# Side-chain preferences of a nanobody against an NlpC/P60 protein

A binder that covers exposed β-strands must fit their aliphatic side chains while accommodating the backbone groups and charges that would otherwise meet water. This site, on an NlpC/P60 family protein from Enterobacterales, poses that problem: its strands carry leucine, valine, isoleucine and glycine, with arginines nearby.

Target sequence, possibly one domain of the protein: STSEQQETGKSISRAQLRTGDLVLFRAGSTGRHVGIYLGNNQFVHASTSSGLTISSMDEPYWKKRYNEARRVLSRS

Starting nanobody: QLQLVESGGGLVQAGGSLRLSCTASGSADMMGWFRQGPGKEREFVAMISWSSGSTYYADSVKGRFTISRDNAKNTLYLQMNSLKSEDTAVYYCAAGEEGDDPYMVWGKGTRVTVSS

The predicted pose of the binder on its target:
């Protein structure tokens, strides 16, 4: 439905990232790994081995695998 | 679609405590709290993995805030202790899902005012 498309959010350039945006990487068993941007090139994400983890988008592993960012539009 | 409803905000004196609740209409992989203070950009507060229960906190709230969940009620909590004027903000519940089509959903927010 139309609401499913809105829930996936709009595409956001790396330069426009704000706290709360989704950052997606080509990683993990599905080839898609999602994190939540925290600012200062850091993101929080779930790890099967460690639970919630903060990583840097500047770290070579994540930098190499960066795919896109999305912002889910909400009120205010 | 998934909906999030926050409650528990209000006026509280510095040093006091407040508990926020967020009831979800369904499940998500991760849930958490963000806040936006007057004249500030939205900032991260706390996050919990729904399946594992693993938590993470912003440095500014560590030791004072506790995130928790009640899986039976699909409810997320934020216990806020030792409140400071800097904690004044609209607090938003947020939920995210990993997978092939990841998404992020936000509640309408609940206002917390800490008076000195």
């Amino acid at each position: 439905s139309t609401s499913e498309q809105q829930e996936t959010g709009k595409s956001i350039s790396r330069a426009q990232l704000r706290t709360g945006d989704l950052v997606l990487f080509r990683a993990g068993s599905t080839g898609r790994h999602v994190g939540i941007y925290l600012g200062n090139n850091q993101f929080v994400h779930a790890s099967t081995s460690s639970g919630l983890t903060i990583s840097s988008m500047d770290e070579p592993y994540w930098k190499k695998r960066y795919n896109e960012a999305r912002r889910v539009l909400s009120r205010s | 679609q998934l909906q999030l409803v926050e409650s528990g905000g209000g006026l509280v004196q510095a040093g006091g405590s407040l508990r926020l609740s967020c009831t979800a209409s369904g499940s998500a992989d991760m849930m958490g709290w963000f806040r936006q203070g007057p004249g500030k950009e939205r900032e991260f507060v706390a996050m919990i993995s729904w399946s594992s229960g693993s938590t993470y906190y912003a440095d500014s709230v560590k030791g004072r805030f506790t995130i928790s969940r009640d899986n039976a009620k699909n409810t997320l909590y934020l216990q806020m202790n030792s409140l400071k004027s800097e904690d004044t903000a609209v607090y938003y519940c947020a939920a995210g899902e990993e997978g092939d089509d990841p998404y992020m959903v936000w509640g309408k927010g609940t206002r917390v005012t800490v008076s000195s």

All structures are predicted, and each effect comes from comparing computed assessments of the interface, with nothing measured. Numbering is sequential along each chain and follows no antibody scheme. Residues belong to the nanobody unless marked as the target's. Each mutant is built on, and compared with, the best design so far, called the incumbent.

## The CDR3 flank and the CDR2 face

For mutant Y103→F, predicted affinity is similar to that of the starting design. Y103, in CDR3, only grazes target T8, L22 and V72. The mutant cannot be placed reliably, but the result suggests that the tyrosine hydroxyl contributes little. The starting design remains the incumbent.

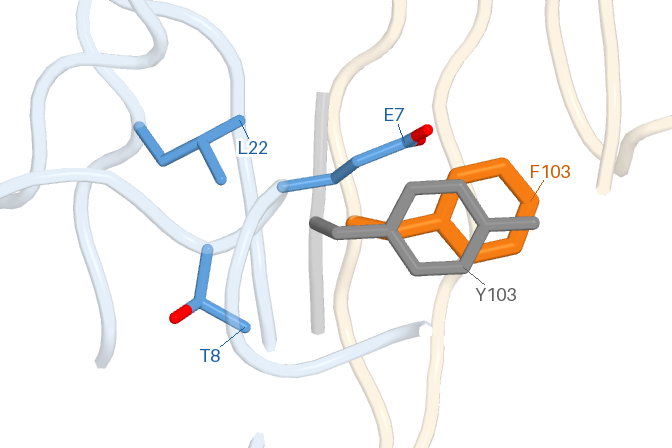
Y103→F beside target E7, T8 and L22, with the old side chain gray, the new one orange and target residues blue, as in all close-ups. Here and below, any dashes link polar atoms that lie close in one sampled model; only those that persist from model to model count as bonds in the text.

S49→F/S54→L likely makes the nanobody neither a tighter nor a looser binder. In CDR2, S49 rests on target L52 and S54 on target G51. F49 reaches across target V44, L52, T53 and I54, whereas L54 finds no steady partner. The pose shifts: M30 gains target V44, but M47 loses target L52 and M104 loses target V72. Gains and losses plausibly cancel, and neither mutation is kept.

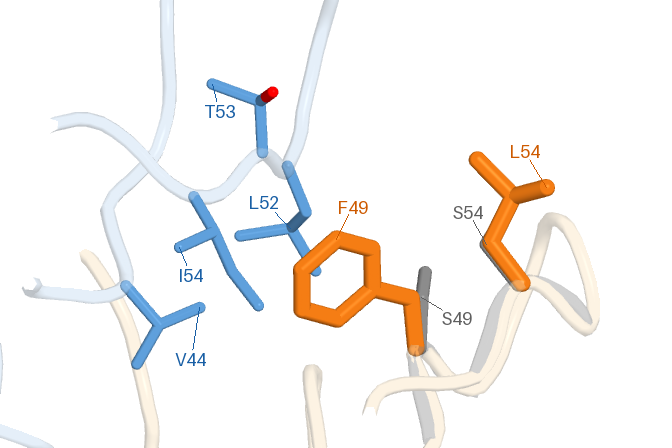
S49→F/S54→L with target V44, L52, T53 and I54, the old binder superposed on the new pose.

The prediction for M30→L/M104→Q is that binding deteriorates. M30, in CDR1, only brushes target I36, A46 and L52, while M104, in CDR3, sits against target L22, I36 and V72. A polar amide would suit that nonpolar patch poorly, but the mutant has no dependable pose and neither mutation is tested alone. Both are dropped.

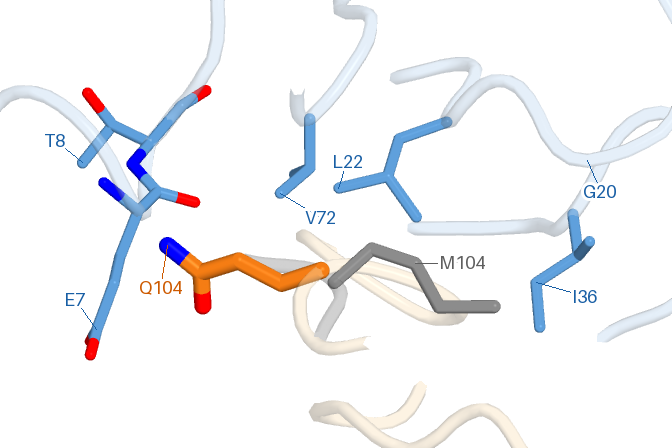
M104→Q among target E7, T8, G20, L22, I36 and V72, the mutant superposed on the earlier pose.

With M47→Y, predicted binding weakens. M47, just ahead of CDR2, lies against target I36 and L52. A flexible methionine may fit these branched residues better than a rigid phenol ring, although the tyrosine's position is uncertain. Methionine stays.

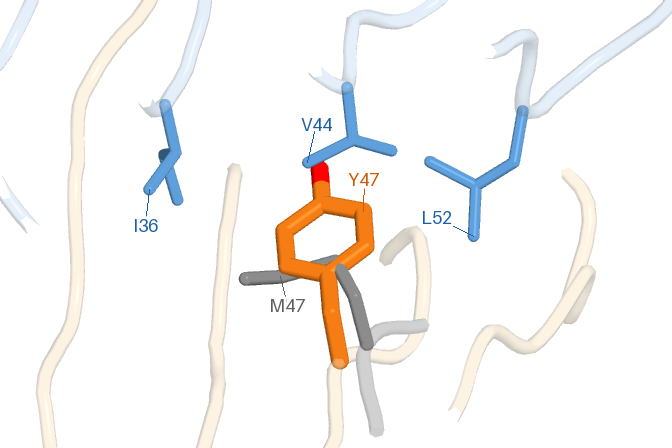
M47→Y beside target I36, V44 and L52.

Mutant S54→A has a computed affinity similar to the incumbent's. Alanine keeps serine's contact with target G51, and P102 gains one with target R32. The hydroxyl appears dispensable in this background, but removing it brings no advantage and the mutation is not kept.

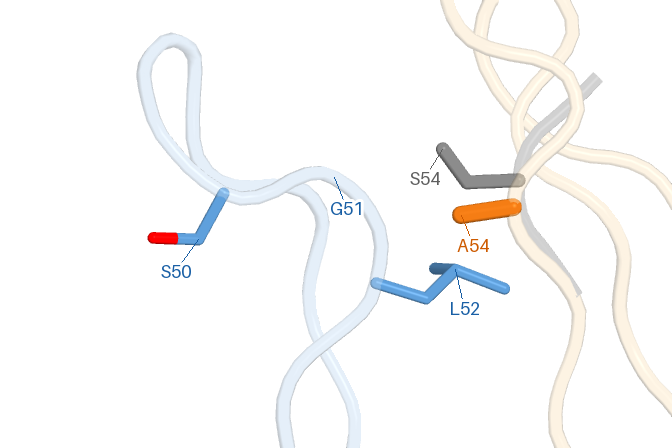
S54→A beside target S50, G51 and L52.

## The CDR3 tip and the CDR2 edge

E98→T/G99→Y likely leaves binding neither tighter nor looser. In the incumbent's CDR3, E98 leans on target V34 and G99 skims target R32. No reliable pose shows how the loop absorbs a lost charge and an added ring. The incumbent stands.

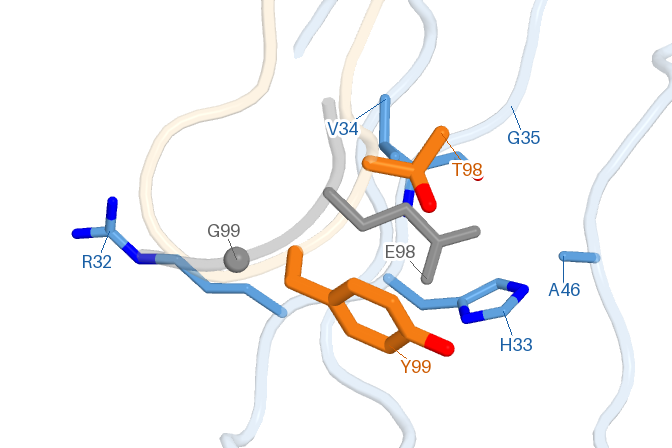
E98→T/G99→Y with target R32, H33, V34, G35 and A46, the mutant superposed on the earlier pose.

For S54→T, the modelled result is that binding holds steady. The β-branched threonine does not maintain serine's contact with target G51, which suggests that this contact is worth little by itself. Serine is retained.

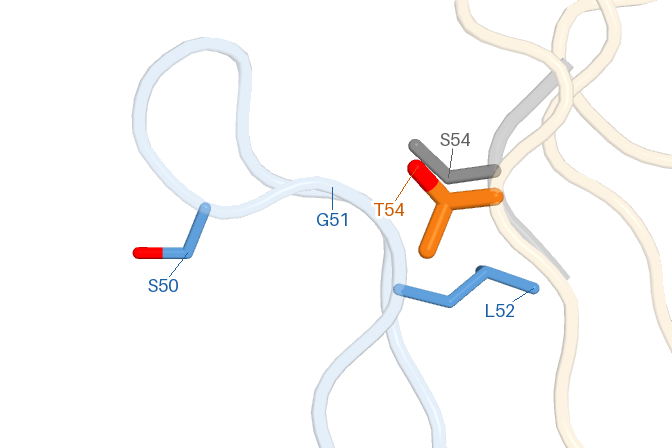
S54→T beside target S50, G51 and L52.

With M47→Y/D100→S, binding is expected to weaken. The pair replaces the methionine on target I36 and L52 and an aspartate that makes a backbone hydrogen bond with target R32. The new contacts are uncertain, but M47→Y is unfavorable alone and could account for the loss. Neither mutation is kept.

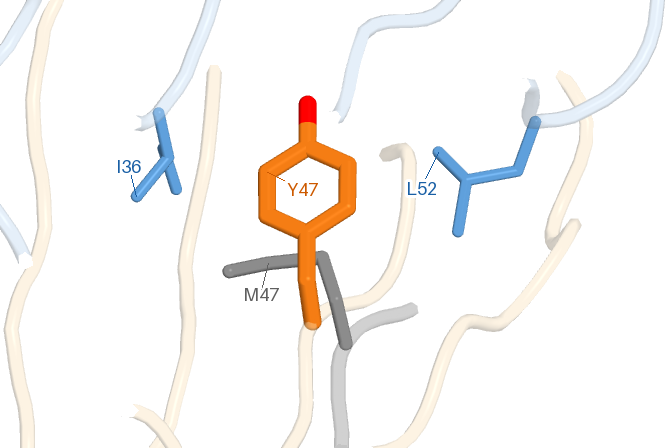
M47→Y in the double mutant, beside target I36 and L52.

Mutant D100→W is similar to the incumbent in predicted affinity. A backbone hydrogen bond, such as that between D100 and target R32, need not depend on side-chain identity. This may explain why so large a residue is tolerated, though the pose is too uncertain to show that the bond survives. Aspartate stays.

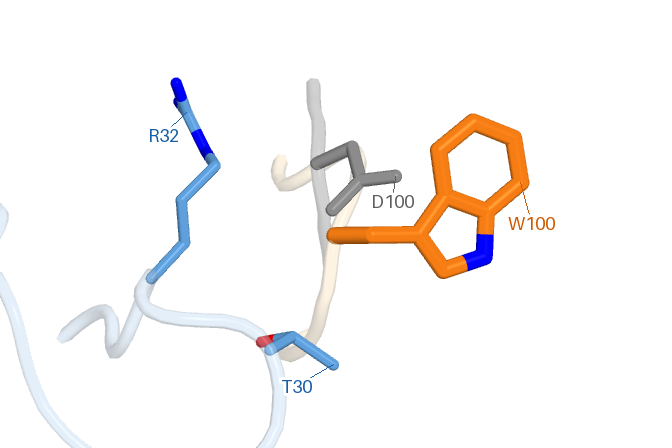
D100→W near target T30 and R32.

S52→H likely makes the nanobody a tighter binder. S52, in CDR2, scarcely reaches target G51, whereas histidine settles against it. S54 also gains a hydrogen bond to the backbone of target L52. Glycine leaves the main chain accessible to a flat ring, and this packing may steady the loop for the new bond. The mutant becomes the incumbent.

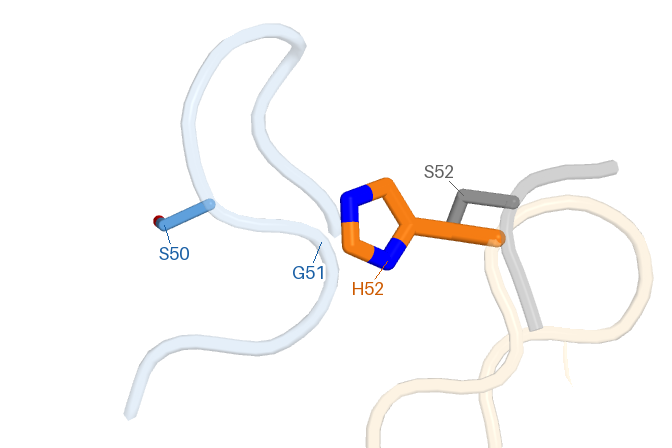
S52→H beside target S50 and G51.

## CDR3 along the target strands

The prediction for E98→K/Y103→T is that binding improves. K98 keeps glutamate's contact with target V34 and adds target A46, plausibly through its longer aliphatic stem. Y103 lies against target E7 in the incumbent, while the smaller T103 only grazes target L22 and V72. Their contributions cannot be separated, and both are carried forward with H52.

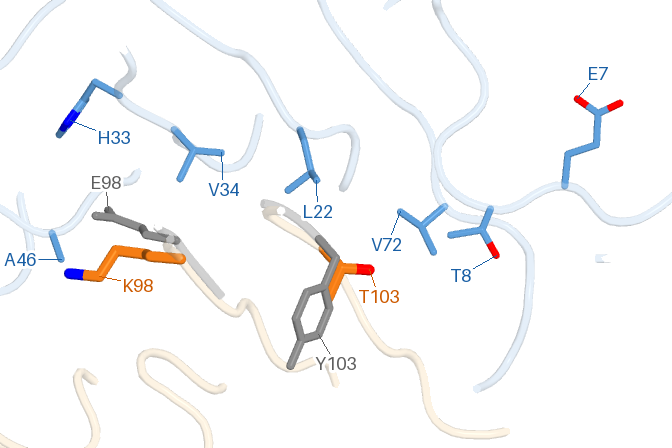
E98→K/Y103→T with target E7, T8, L22, H33, V34, A46 and V72.

With P102→T, predicted binding weakens sharply. P102 presses on target V34, and the mutant has no trustworthy pose. Proline supplies a nonpolar ring and restricts the backbone, so threonine may cost both packing and loop shape. Proline is retained.

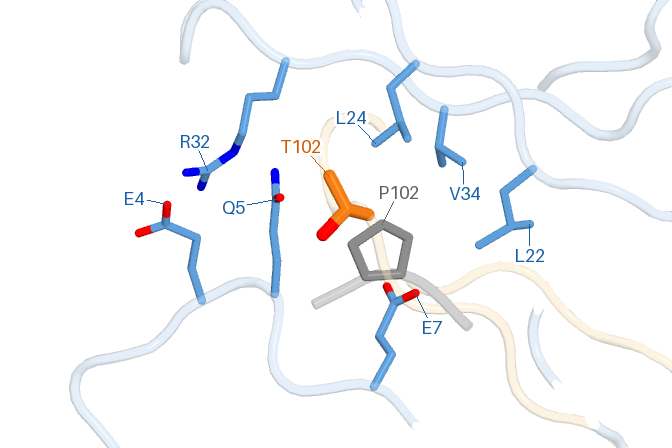
P102→T with target E4, Q5, E7, L22, L24, R32 and V34.

Mutant P102→R has lower computed affinity than the incumbent. Arginine meets target L24 in place of target V34 and brings its positive charge close to target R70. The pose shifts, so that M30 trades target H45 and L52 for target V34, and F34 loses target T19. Y56 gains target V44 and D101 gains target R32, but these contacts apparently fail to offset the repulsion and the loss of proline. The mutation is dropped.

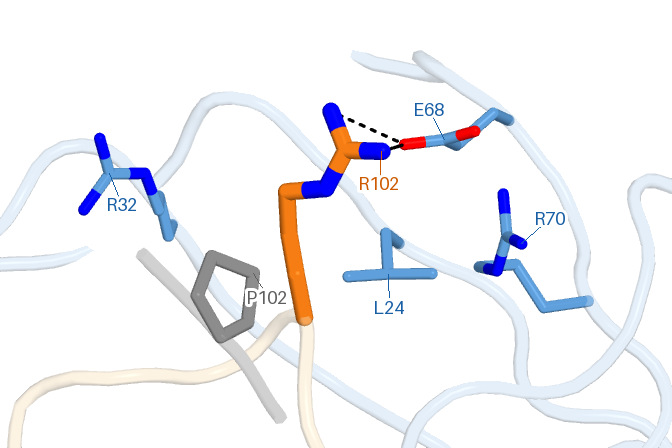
P102→R with target L24, R32, E68 and R70, the old binder superposed on the new pose.

S54→I/P102→A likely gives a much looser binder. Isoleucine has no hydroxyl to offer the backbone of target L52, and alanine removes the ring that sits on target V34. The mutant cannot be positioned with confidence. Its result agrees with the other replacements of P102, although S54→I may share the blame. Both are discarded.

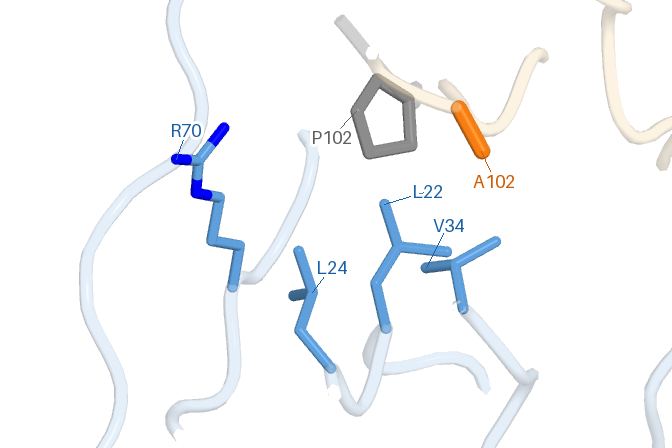
P102→A with target L22, L24, V34 and R70.

For G96→L, the modelled result is that binding improves greatly. G96, near the start of CDR3, makes only marginal contact with target I36. Leucine packs against both target V34 and I36, probably filling a gap and shielding nonpolar surface from water. The mutation joins the incumbent.

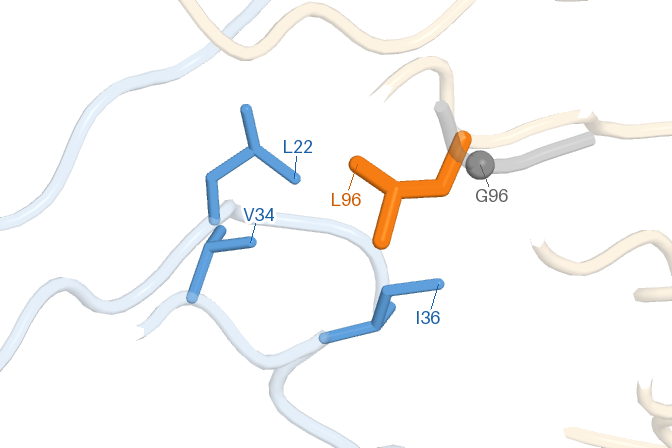
G96→L beside target L22, V34 and I36.

With D101→E, predicted binding holds steady. D101 forms a salt bridge with target R70, whereas the longer glutamate lies against target T8. The contacts do not make clear why this exchange is neutral. Aspartate is retained.

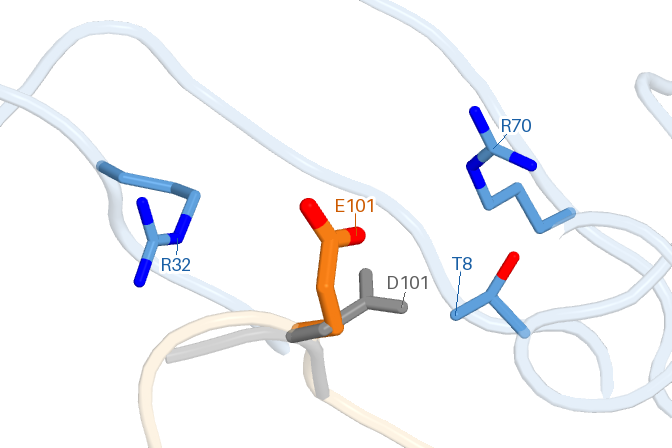
D101→E with target T8, R32 and R70.

## The whole interface

The best design carries S52→H/G96→L/E98→K/Y103→T. Its interface is modelled with confidence, and its predicted binding is far better than that of the start.

Final nanobody: QLQLVESGGGLVQAGGSLRLSCTASGSADMMGWFRQGPGKEREFVAMISWSHGSTYYADSVKGRFTISRDNAKNTLYLQMNSLKSEDTAVYYCAALEKGDDPTMVWGKGTRVTVSS

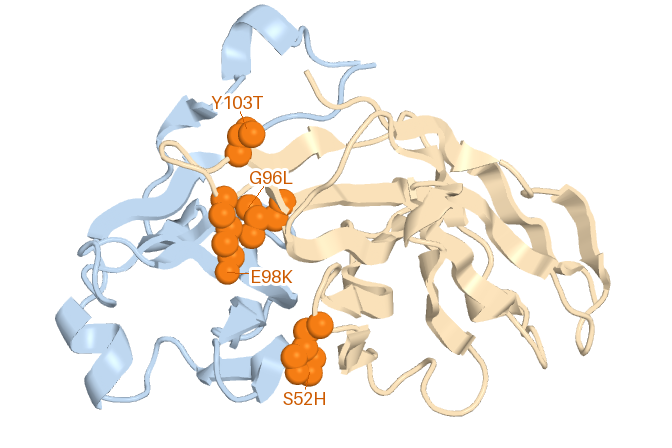
The final complex, with the target pale blue, the nanobody pale orange and side chains that differ from the start as orange spheres.

The predictions favor nonpolar coverage of target V34, I36 and L52, supplied by M30, M47, L96, P102 and M104. Leucine at 96 gives the largest gain from a single mutation, and every mutant lacking proline at 102 fares worse. Aromatic residues surround this core: F34 on target T19 and G20, F44 and Y56 on target L38, and W106 on target G20 and S74, with a hydrogen bond to the backbone of target V72.

At the edges, the models favor histidine at 52 against target G51, accompanied by the hydrogen bond from S54 to the target backbone. K98 and T103 are favored as a pair. Position 100 tolerates tryptophan and position 101 tolerates glutamate, without benefit in either case.

The predictions argue against tyrosine at 47, against replacing P102, including with a cation near target R70, and more tentatively against a polar residue at 104. Added bulk in CDR2 brings no predicted gain when it comes at the expense of existing contacts.